Engineer: The target is a HicB family protein from an Elusimicrobiota bacterium: MTRSDLALSCVIVRQPKGFTALCLDLDVASEGLSAAKAKRMLQEAVEFYLDSAIENNLPYLRHVPKAQDPRQTSPDSVIEEFVMRVGLAVQARA

The starting antibody Fv, numbered sequentially along each chain, is: VH: QVQLQQPGAELVKPGASVKVSCKASGYTFNIVAMYWVKQRPGQGLEWIGRIYPWSGNTNYNQKFKGKATLTVDKSSSTAYMQLSSLTSEDSAVYYCAISTYEYSTAMHYWGQGTSVTVSS VL: DIVMTQSQKFMSTSVGDRVSVTCKASQNILDSLAWYQQKPGQSPKALIYSADDRFSGVPDRFTGSGSGTDFTLTISNVQSEDLAEYFCQQGYSIPLTFGAGTKLELK

Where does it sit?

Analyst: Heavy-chain loops meet the target's Ile79 to Arg85 strand and the helix carrying Ala36, Lys39 and Gln43. Light-chain loops cover target Arg14 to Phe19, along with Ser34 and Lys37. All structures and binding outcomes here are computed predictions, not measurements.

Engineer: What do light-chain L30F and Y92A do?

Analyst: The variant is predicted to bind better and becomes the working design. In CDR-L1, Phe30 keeps leucine's contacts with target Lys17, Gly18 and Phe19 and also reaches Leu33. In CDR-L3, Ala92 still touches Phe19, but a backbone hydrogen bond to target Arg14 replaces tyrosine's packing there. A broader ring beside a smaller neighbor may fit this patch better, though their contributions are not separated.

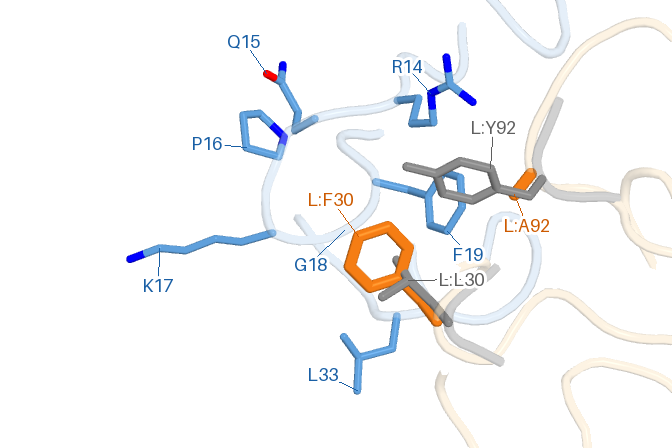
Light-chain L30F and Y92A near target Arg14, Phe19 and Leu33, with old side chains gray, new ones orange and target residues blue. Throughout, dashed lines are the polar contacts of just the one model drawn; the text counts only contacts that most of the models share.

Engineer: And heavy-chain Y52F and S104E with light-chain F30L?

Analyst: Predicted affinity falls sharply, and no reliable pose emerges. Heavy-chain Tyr52 loses the hydroxyl that presumably bonds to the target's Glu81 backbone. Heavy-chain Ser104 hydrogen-bonds to target Glu80, which a glutamate could repel. The light chain also gives up its Phe30 ring.

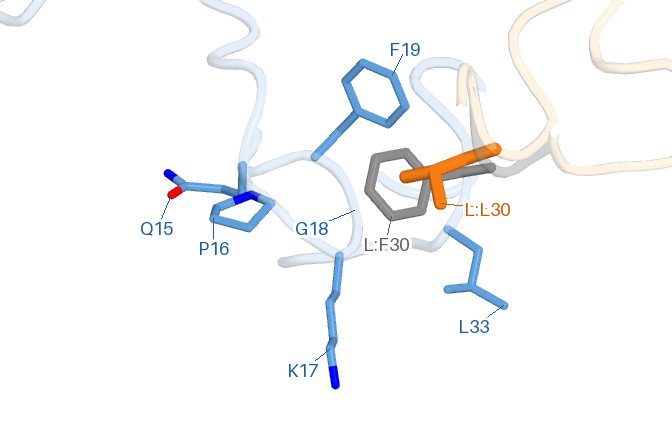
Light-chain F30L beside target Lys17, Phe19 and Leu33.

Engineer: How about heavy-chain Y101R with light-chain D53F and A92G?

Analyst: It ranks lower. In CDR-H3, Arg101 keeps the backbone hydrogen bond to target Lys39 but loses tyrosine's bond to Gln43 and its packing against Lys39, Gln43, Phe82 and Met84. That partly nonpolar surface probably prefers a ring. Light-chain Phe53 trades a salt bridge with target Arg40 for packing on Lys37 and Arg40, while Gly92 only grazes the target.

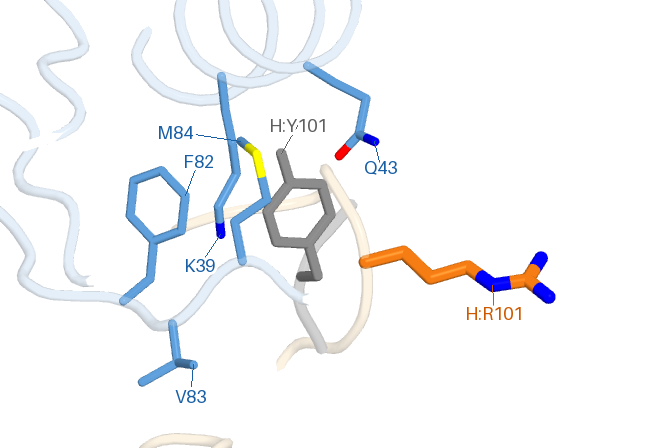
Heavy-chain Y101R near target Lys39, Gln43, Phe82 and Met84.

Engineer: What happens with heavy-chain Y52W and light-chain Y49F?

Analyst: Predicted affinity decreases. In CDR-H2, Trp52 still rests on target Glu81 but loses the hydrogen bond to its backbone, and neighboring Trp54 loses contact with target Phe82 and Val83. The larger ring may disturb the loop's fit. Light-chain Phe49, in the framework, touches target Ala36 as tyrosine does.

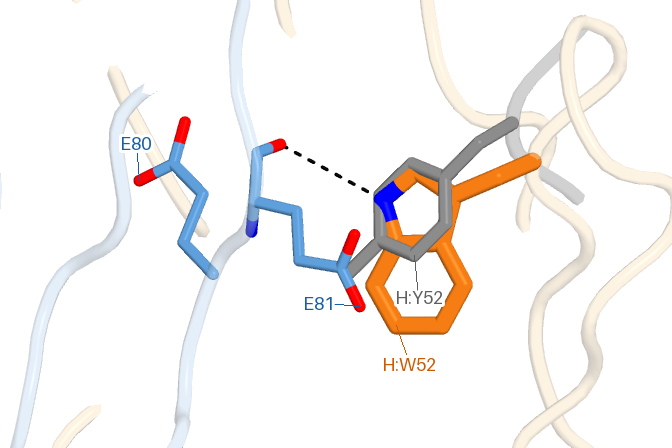
Heavy-chain Y52W beside target Glu80 and Glu81.

Engineer: Suppose heavy-chain W54F comes with light-chain F30L and A92Y?

Analyst: That is strongly disfavored by the calculation, with no dependable pose. The light-chain replacements restore the starting residues, so only W54F distinguishes this variant from the start, which does have a modelled interface. Tryptophan spans target Glu81, Phe82 and Val83, and a smaller ring may cover too little of that strand.

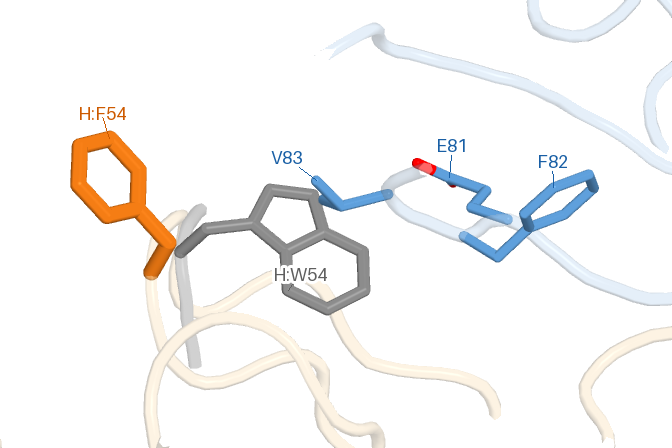
Heavy-chain W54F laid onto the earlier design's pose, near target Glu81, Phe82 and Val83.

Engineer: What about heavy-chain W54Y and S104Y?

Analyst: The pair is predicted to bind much worse, and its placement is uncertain. Position 54 again loses its broad ring. Ser104 sits against target Ala35 and Ala36 while bonding to Glu80, a space that may be too tight for tyrosine.

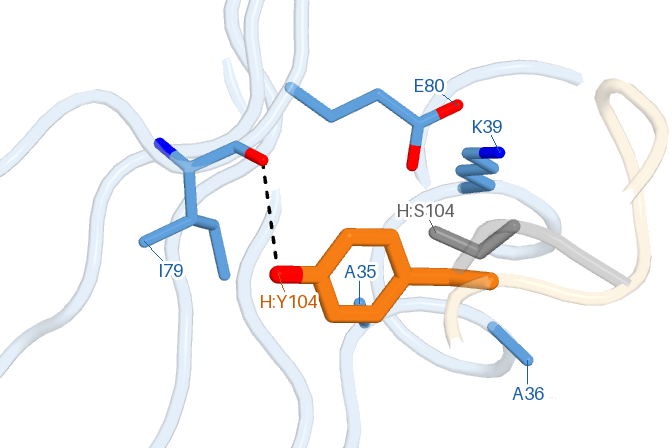
Heavy-chain S104Y near target Ala35, Ala36 and Glu80.

Engineer: How do light-chain F30Q, S32R and S50R fare?

Analyst: They rank far lower, without a trustworthy pose. In the working design, Phe30 and Ser32 lie against target Phe19, while Ser50 bonds to target Ser34 and touches Lys37. Glutamine removes aromatic packing, and the arginines plausibly bring too much bulk and positive charge to a lysine-bearing surface.

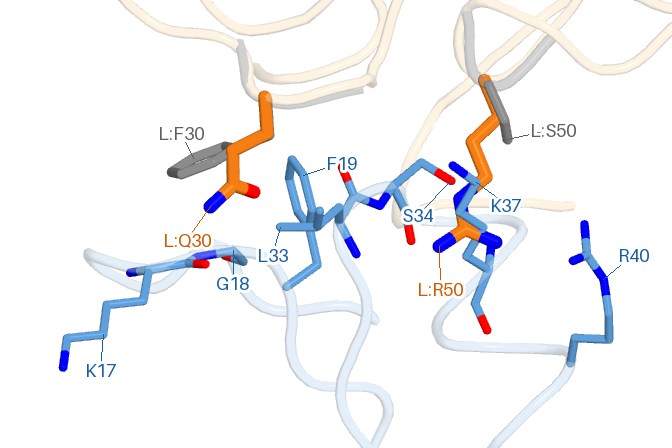
Light-chain F30Q and S50R laid onto the earlier design's pose, near target Phe19, Ser34 and Lys37.

Engineer: And heavy-chain S104Y paired with light-chain F30R?

Analyst: Predicted affinity falls steeply, and the complex has no settled arrangement. Tyrosine may again crowd the serine's site by target Ala35 and Ala36. Arginine replaces the ring against target Phe19 and Leu33 with a positive charge near Lys17. Either could be responsible.

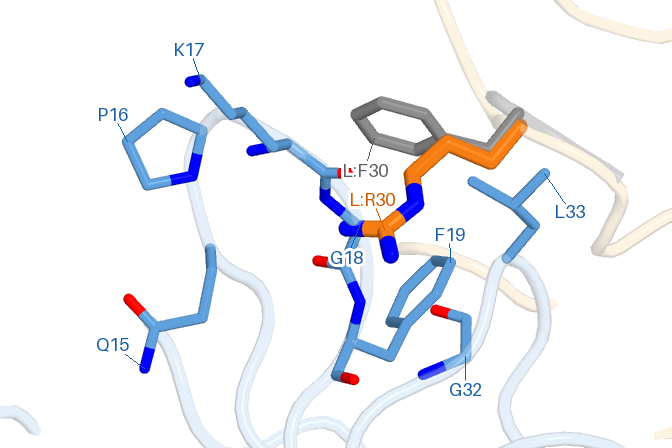
Light-chain F30R laid onto the earlier design's pose, near target Lys17, Phe19 and Leu33.

Engineer: What comes of heavy-chain R50I with light-chain F30W and A92L?

Analyst: This variant is predicted to bind far worse and lacks a credible pose. Isoleucine's side chain cannot reproduce the hydrogen bond from heavy-chain Arg50 to the target's Ile79 backbone. Both light-chain residues also grow beside target Phe19, possibly overfilling that patch.

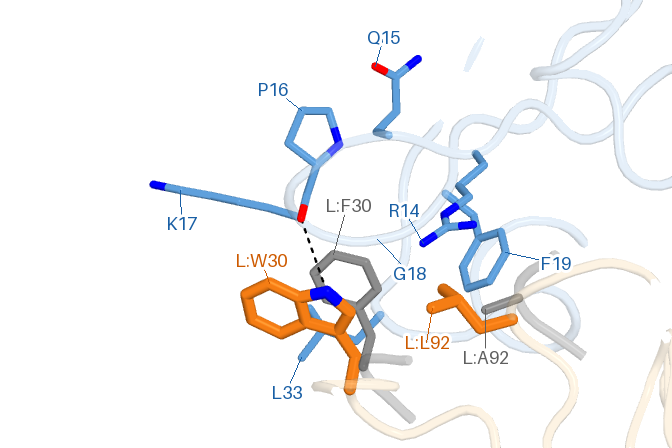
Light-chain F30W and A92L near target Arg14, Phe19 and Leu33.

Engineer: Consider heavy-chain Y101F and Y103N with light-chain I29L.

Analyst: The calculation strongly disfavors them and gives no reliable placement. Phenylalanine lacks the hydroxyl for Tyr101's bond to target Gln43. Heavy-chain Tyr103 only brushes target Ala36, as light-chain Ile29 does Phe19 and Leu33. Those two might support their loops' shapes, but the contacts do not explain so large a drop.

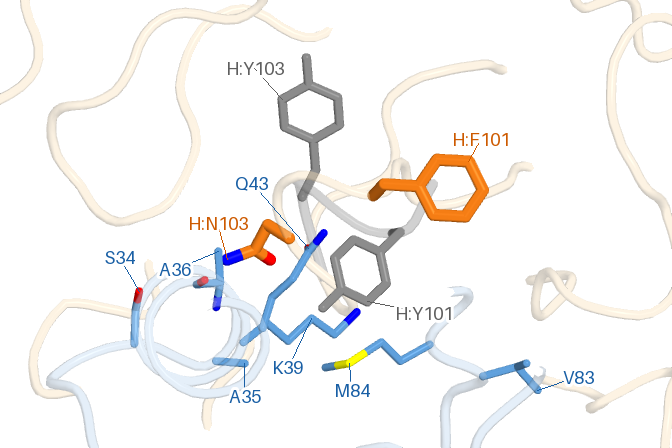
Heavy-chain Y101F and Y103N laid onto the earlier design's pose, near target Ala36, Lys39 and Gln43.

Engineer: What about heavy-chain Y52I with light-chain D31V and S32L?

Analyst: Predicted affinity decreases greatly, leaving the pose unresolved. Isoleucine lacks Tyr52's hydrogen-bonding group for target Glu81. Light-chain Asp31 packs against target Leu33, bonds to it backbone to backbone and forms a salt bridge with Lys37, which valine cannot do. Leucine may also be too large for Ser32's place against target Phe19.

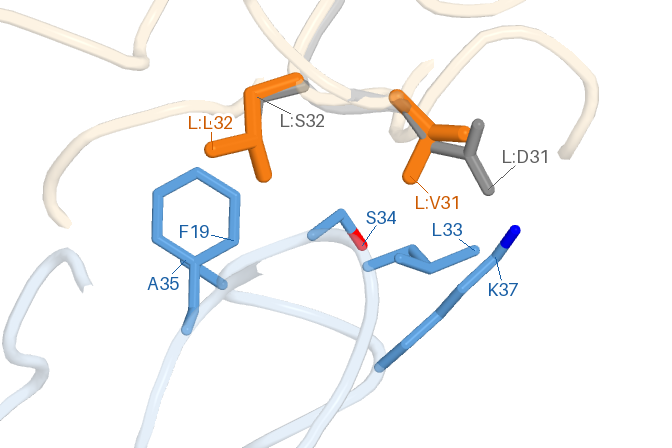
Light-chain S32L and D31V laid onto the earlier design's pose, near target Phe19, Leu33 and Lys37.

Engineer: And heavy-chain R50Y with light-chain A92S and I94P?

Analyst: It ranks much lower. Heavy-chain Tyr50 loses arginine's bond to the target's Ile79 backbone, and light-chain Ser92 loses the bond to Arg14 and the packing on Phe19. Light-chain Pro94 packs more closely on Ile79, and light-chain Asp52 gains a salt bridge with target Lys37, but these apparently do not compensate.

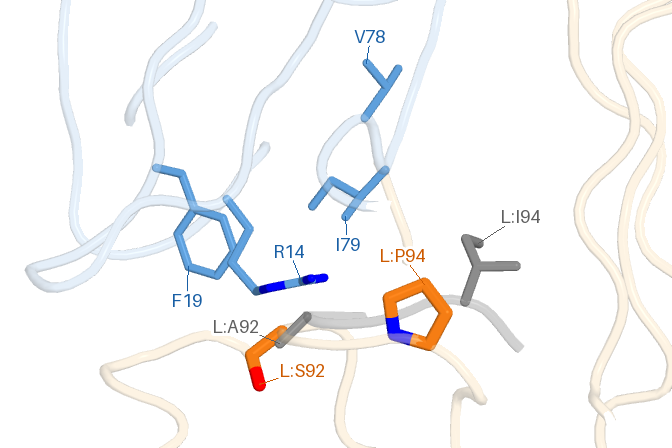
Light-chain A92S and I94P near target Arg14, Phe19 and Ile79.

Engineer: How do heavy-chain N57R, Y101F and E102D compare?

Analyst: Predicted affinity rises, and this becomes the working design. Where asparagine hardly reaches target Glu81, Arg57 packs against it and forms a salt bridge, a plausible gain despite the nearby positive charge of target Arg71. Phe101 loses the bond to target Gln43 but keeps the ring packing and backbone bond, so the hydroxyl appears dispensable here. Asp102, like glutamate, just skims target Ala36.

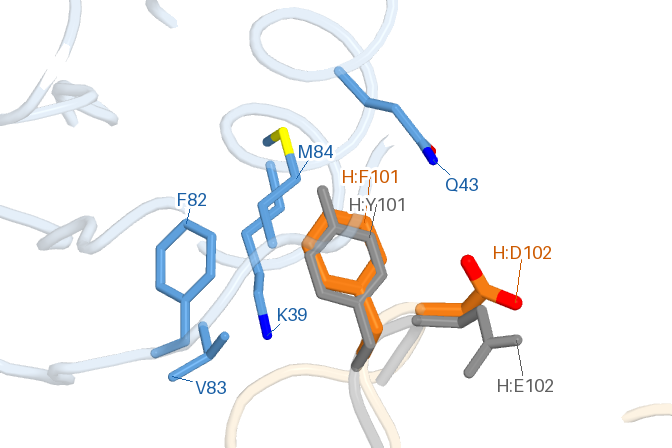
Heavy-chain Y101F and E102D near target Lys39, Gln43, Phe82 and Met84.

Engineer: What do heavy-chain R57K and D102Q do with light-chain Y49R?

Analyst: They are heavily disfavored by the calculation, with no convincing pose. Lysine keeps the charge but may meet target Glu81 less well than arginine. Glutamine removes a negative charge at a marginal contact, and Arg49 replaces a ring on target Ala36 with a positive charge near a basic helix. The cause remains unclear.

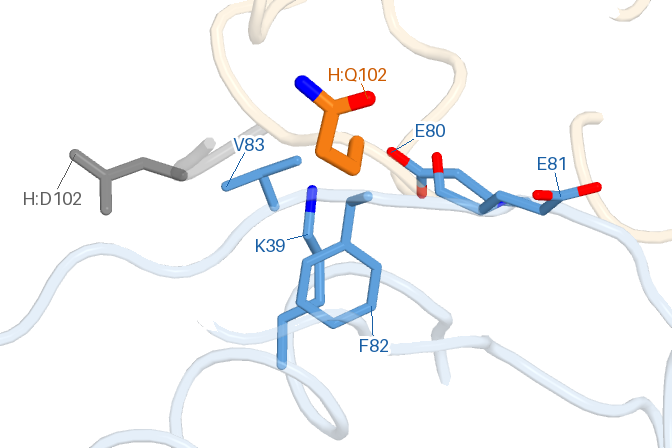
Heavy-chain D102Q laid onto the earlier design's pose, near target Lys39, Glu80 and Phe82.

Engineer: And heavy-chain T100K with light-chain D31S?

Analyst: The variant is predicted to bind much worse. Light-chain Ser31 preserves the contacts with target Leu33 but loses the Lys37 salt bridge. Heavy-chain position 100 has no stable target contact either way, though adjacent Phe101 loses its packing on target Gln43. Both replacements make the binder more positive, which may suit this basic helix poorly.

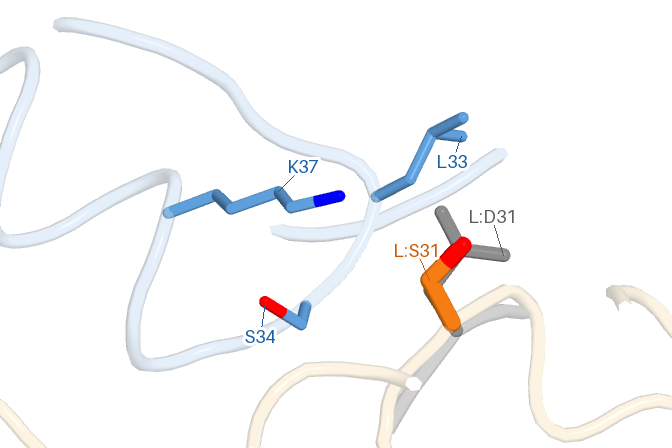
Light-chain D31S beside target Leu33, Ser34 and Lys37.

Engineer: What about heavy-chain S99D with light-chain D53E and I94L?

Analyst: Predicted affinity increases, making this the working design. Light-chain Asp53 has only a marginal contact with target Arg40 in the preceding design, whereas the longer Glu53 forms a salt bridge. Leu94, like isoleucine, only grazes target Val78 and Ile79. Heavy-chain Asp99 brings a like charge near target Glu80, where serine has no lasting contact. Heavy-chain Thr105 gains packing on Glu80, while Arg57 loses packing on Glu81 but keeps its salt bridge. The Arg40 pairing may help, but no replacement is isolated.

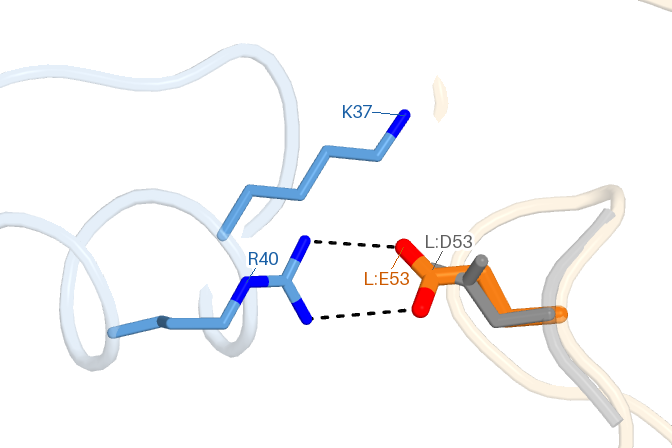
Light-chain D53E beside target Lys37 and Arg40.

Engineer: Which design is best overall?

Analyst: That one, which is predicted to bind far better than the start and has a confidently modelled interface. It carries heavy-chain N57R, S99D, Y101F and E102D, and light-chain L30F, D53E, Y92A and I94L: VH: QVQLQQPGAELVKPGASVKVSCKASGYTFNIVAMYWVKQRPGQGLEWIGRIYPWSGRTNYNQKFKGKATLTVDKSSSTAYMQLSSLTSEDSAVYYCAIDTFDYSTAMHYWGQGTSVTVSS VL: DIVMTQSQKFMSTSVGDRVSVTCKASQNIFDSLAWYQQKPGQSPKALIYSADERFSGVPDRFTGSGSGTDFTLTISNVQSEDLAEYFCQQGASLPLTFGAGTKLELK

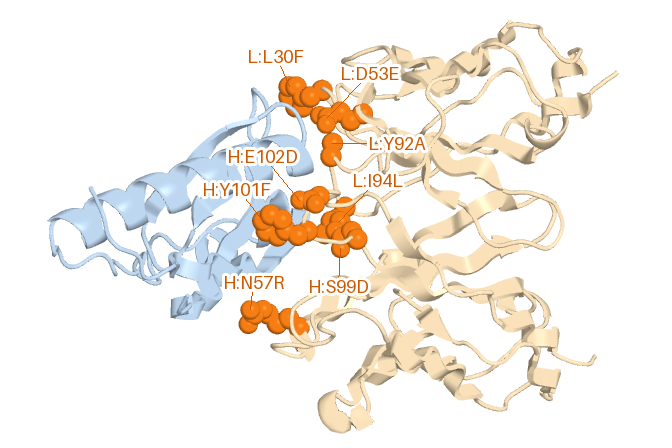
The final complex, with the target pale blue, the binder pale orange and side chains that differ from the start as orange spheres.

Engineer: So what does this target want from a binder?

Analyst: The predictions favor aromatic packing at three places: light-chain Phe30 on target Phe19 and Leu33, heavy-chain Trp54 along target Glu81 to Val83, and heavy-chain Phe101 or Tyr101 against target Lys39, Gln43, Phe82 and Met84. They favor keeping heavy-chain Arg50 and Tyr52 as hydrogen-bond partners for the target strand's backbone, and small residues at heavy-chain 104 and light-chain 32, 50 and 92, with alanine at 92.

The favored charges are local matches: acidic light-chain 31 and 53 facing target Lys37 and Arg40, and heavy-chain Arg57 facing Glu81. The predictions argue against shrinking Trp54, enlarging the small residues, dropping those backbone bonds or adding positive charge near the basic helix. Because the replacements come in groups, most single-position preferences remain inferences.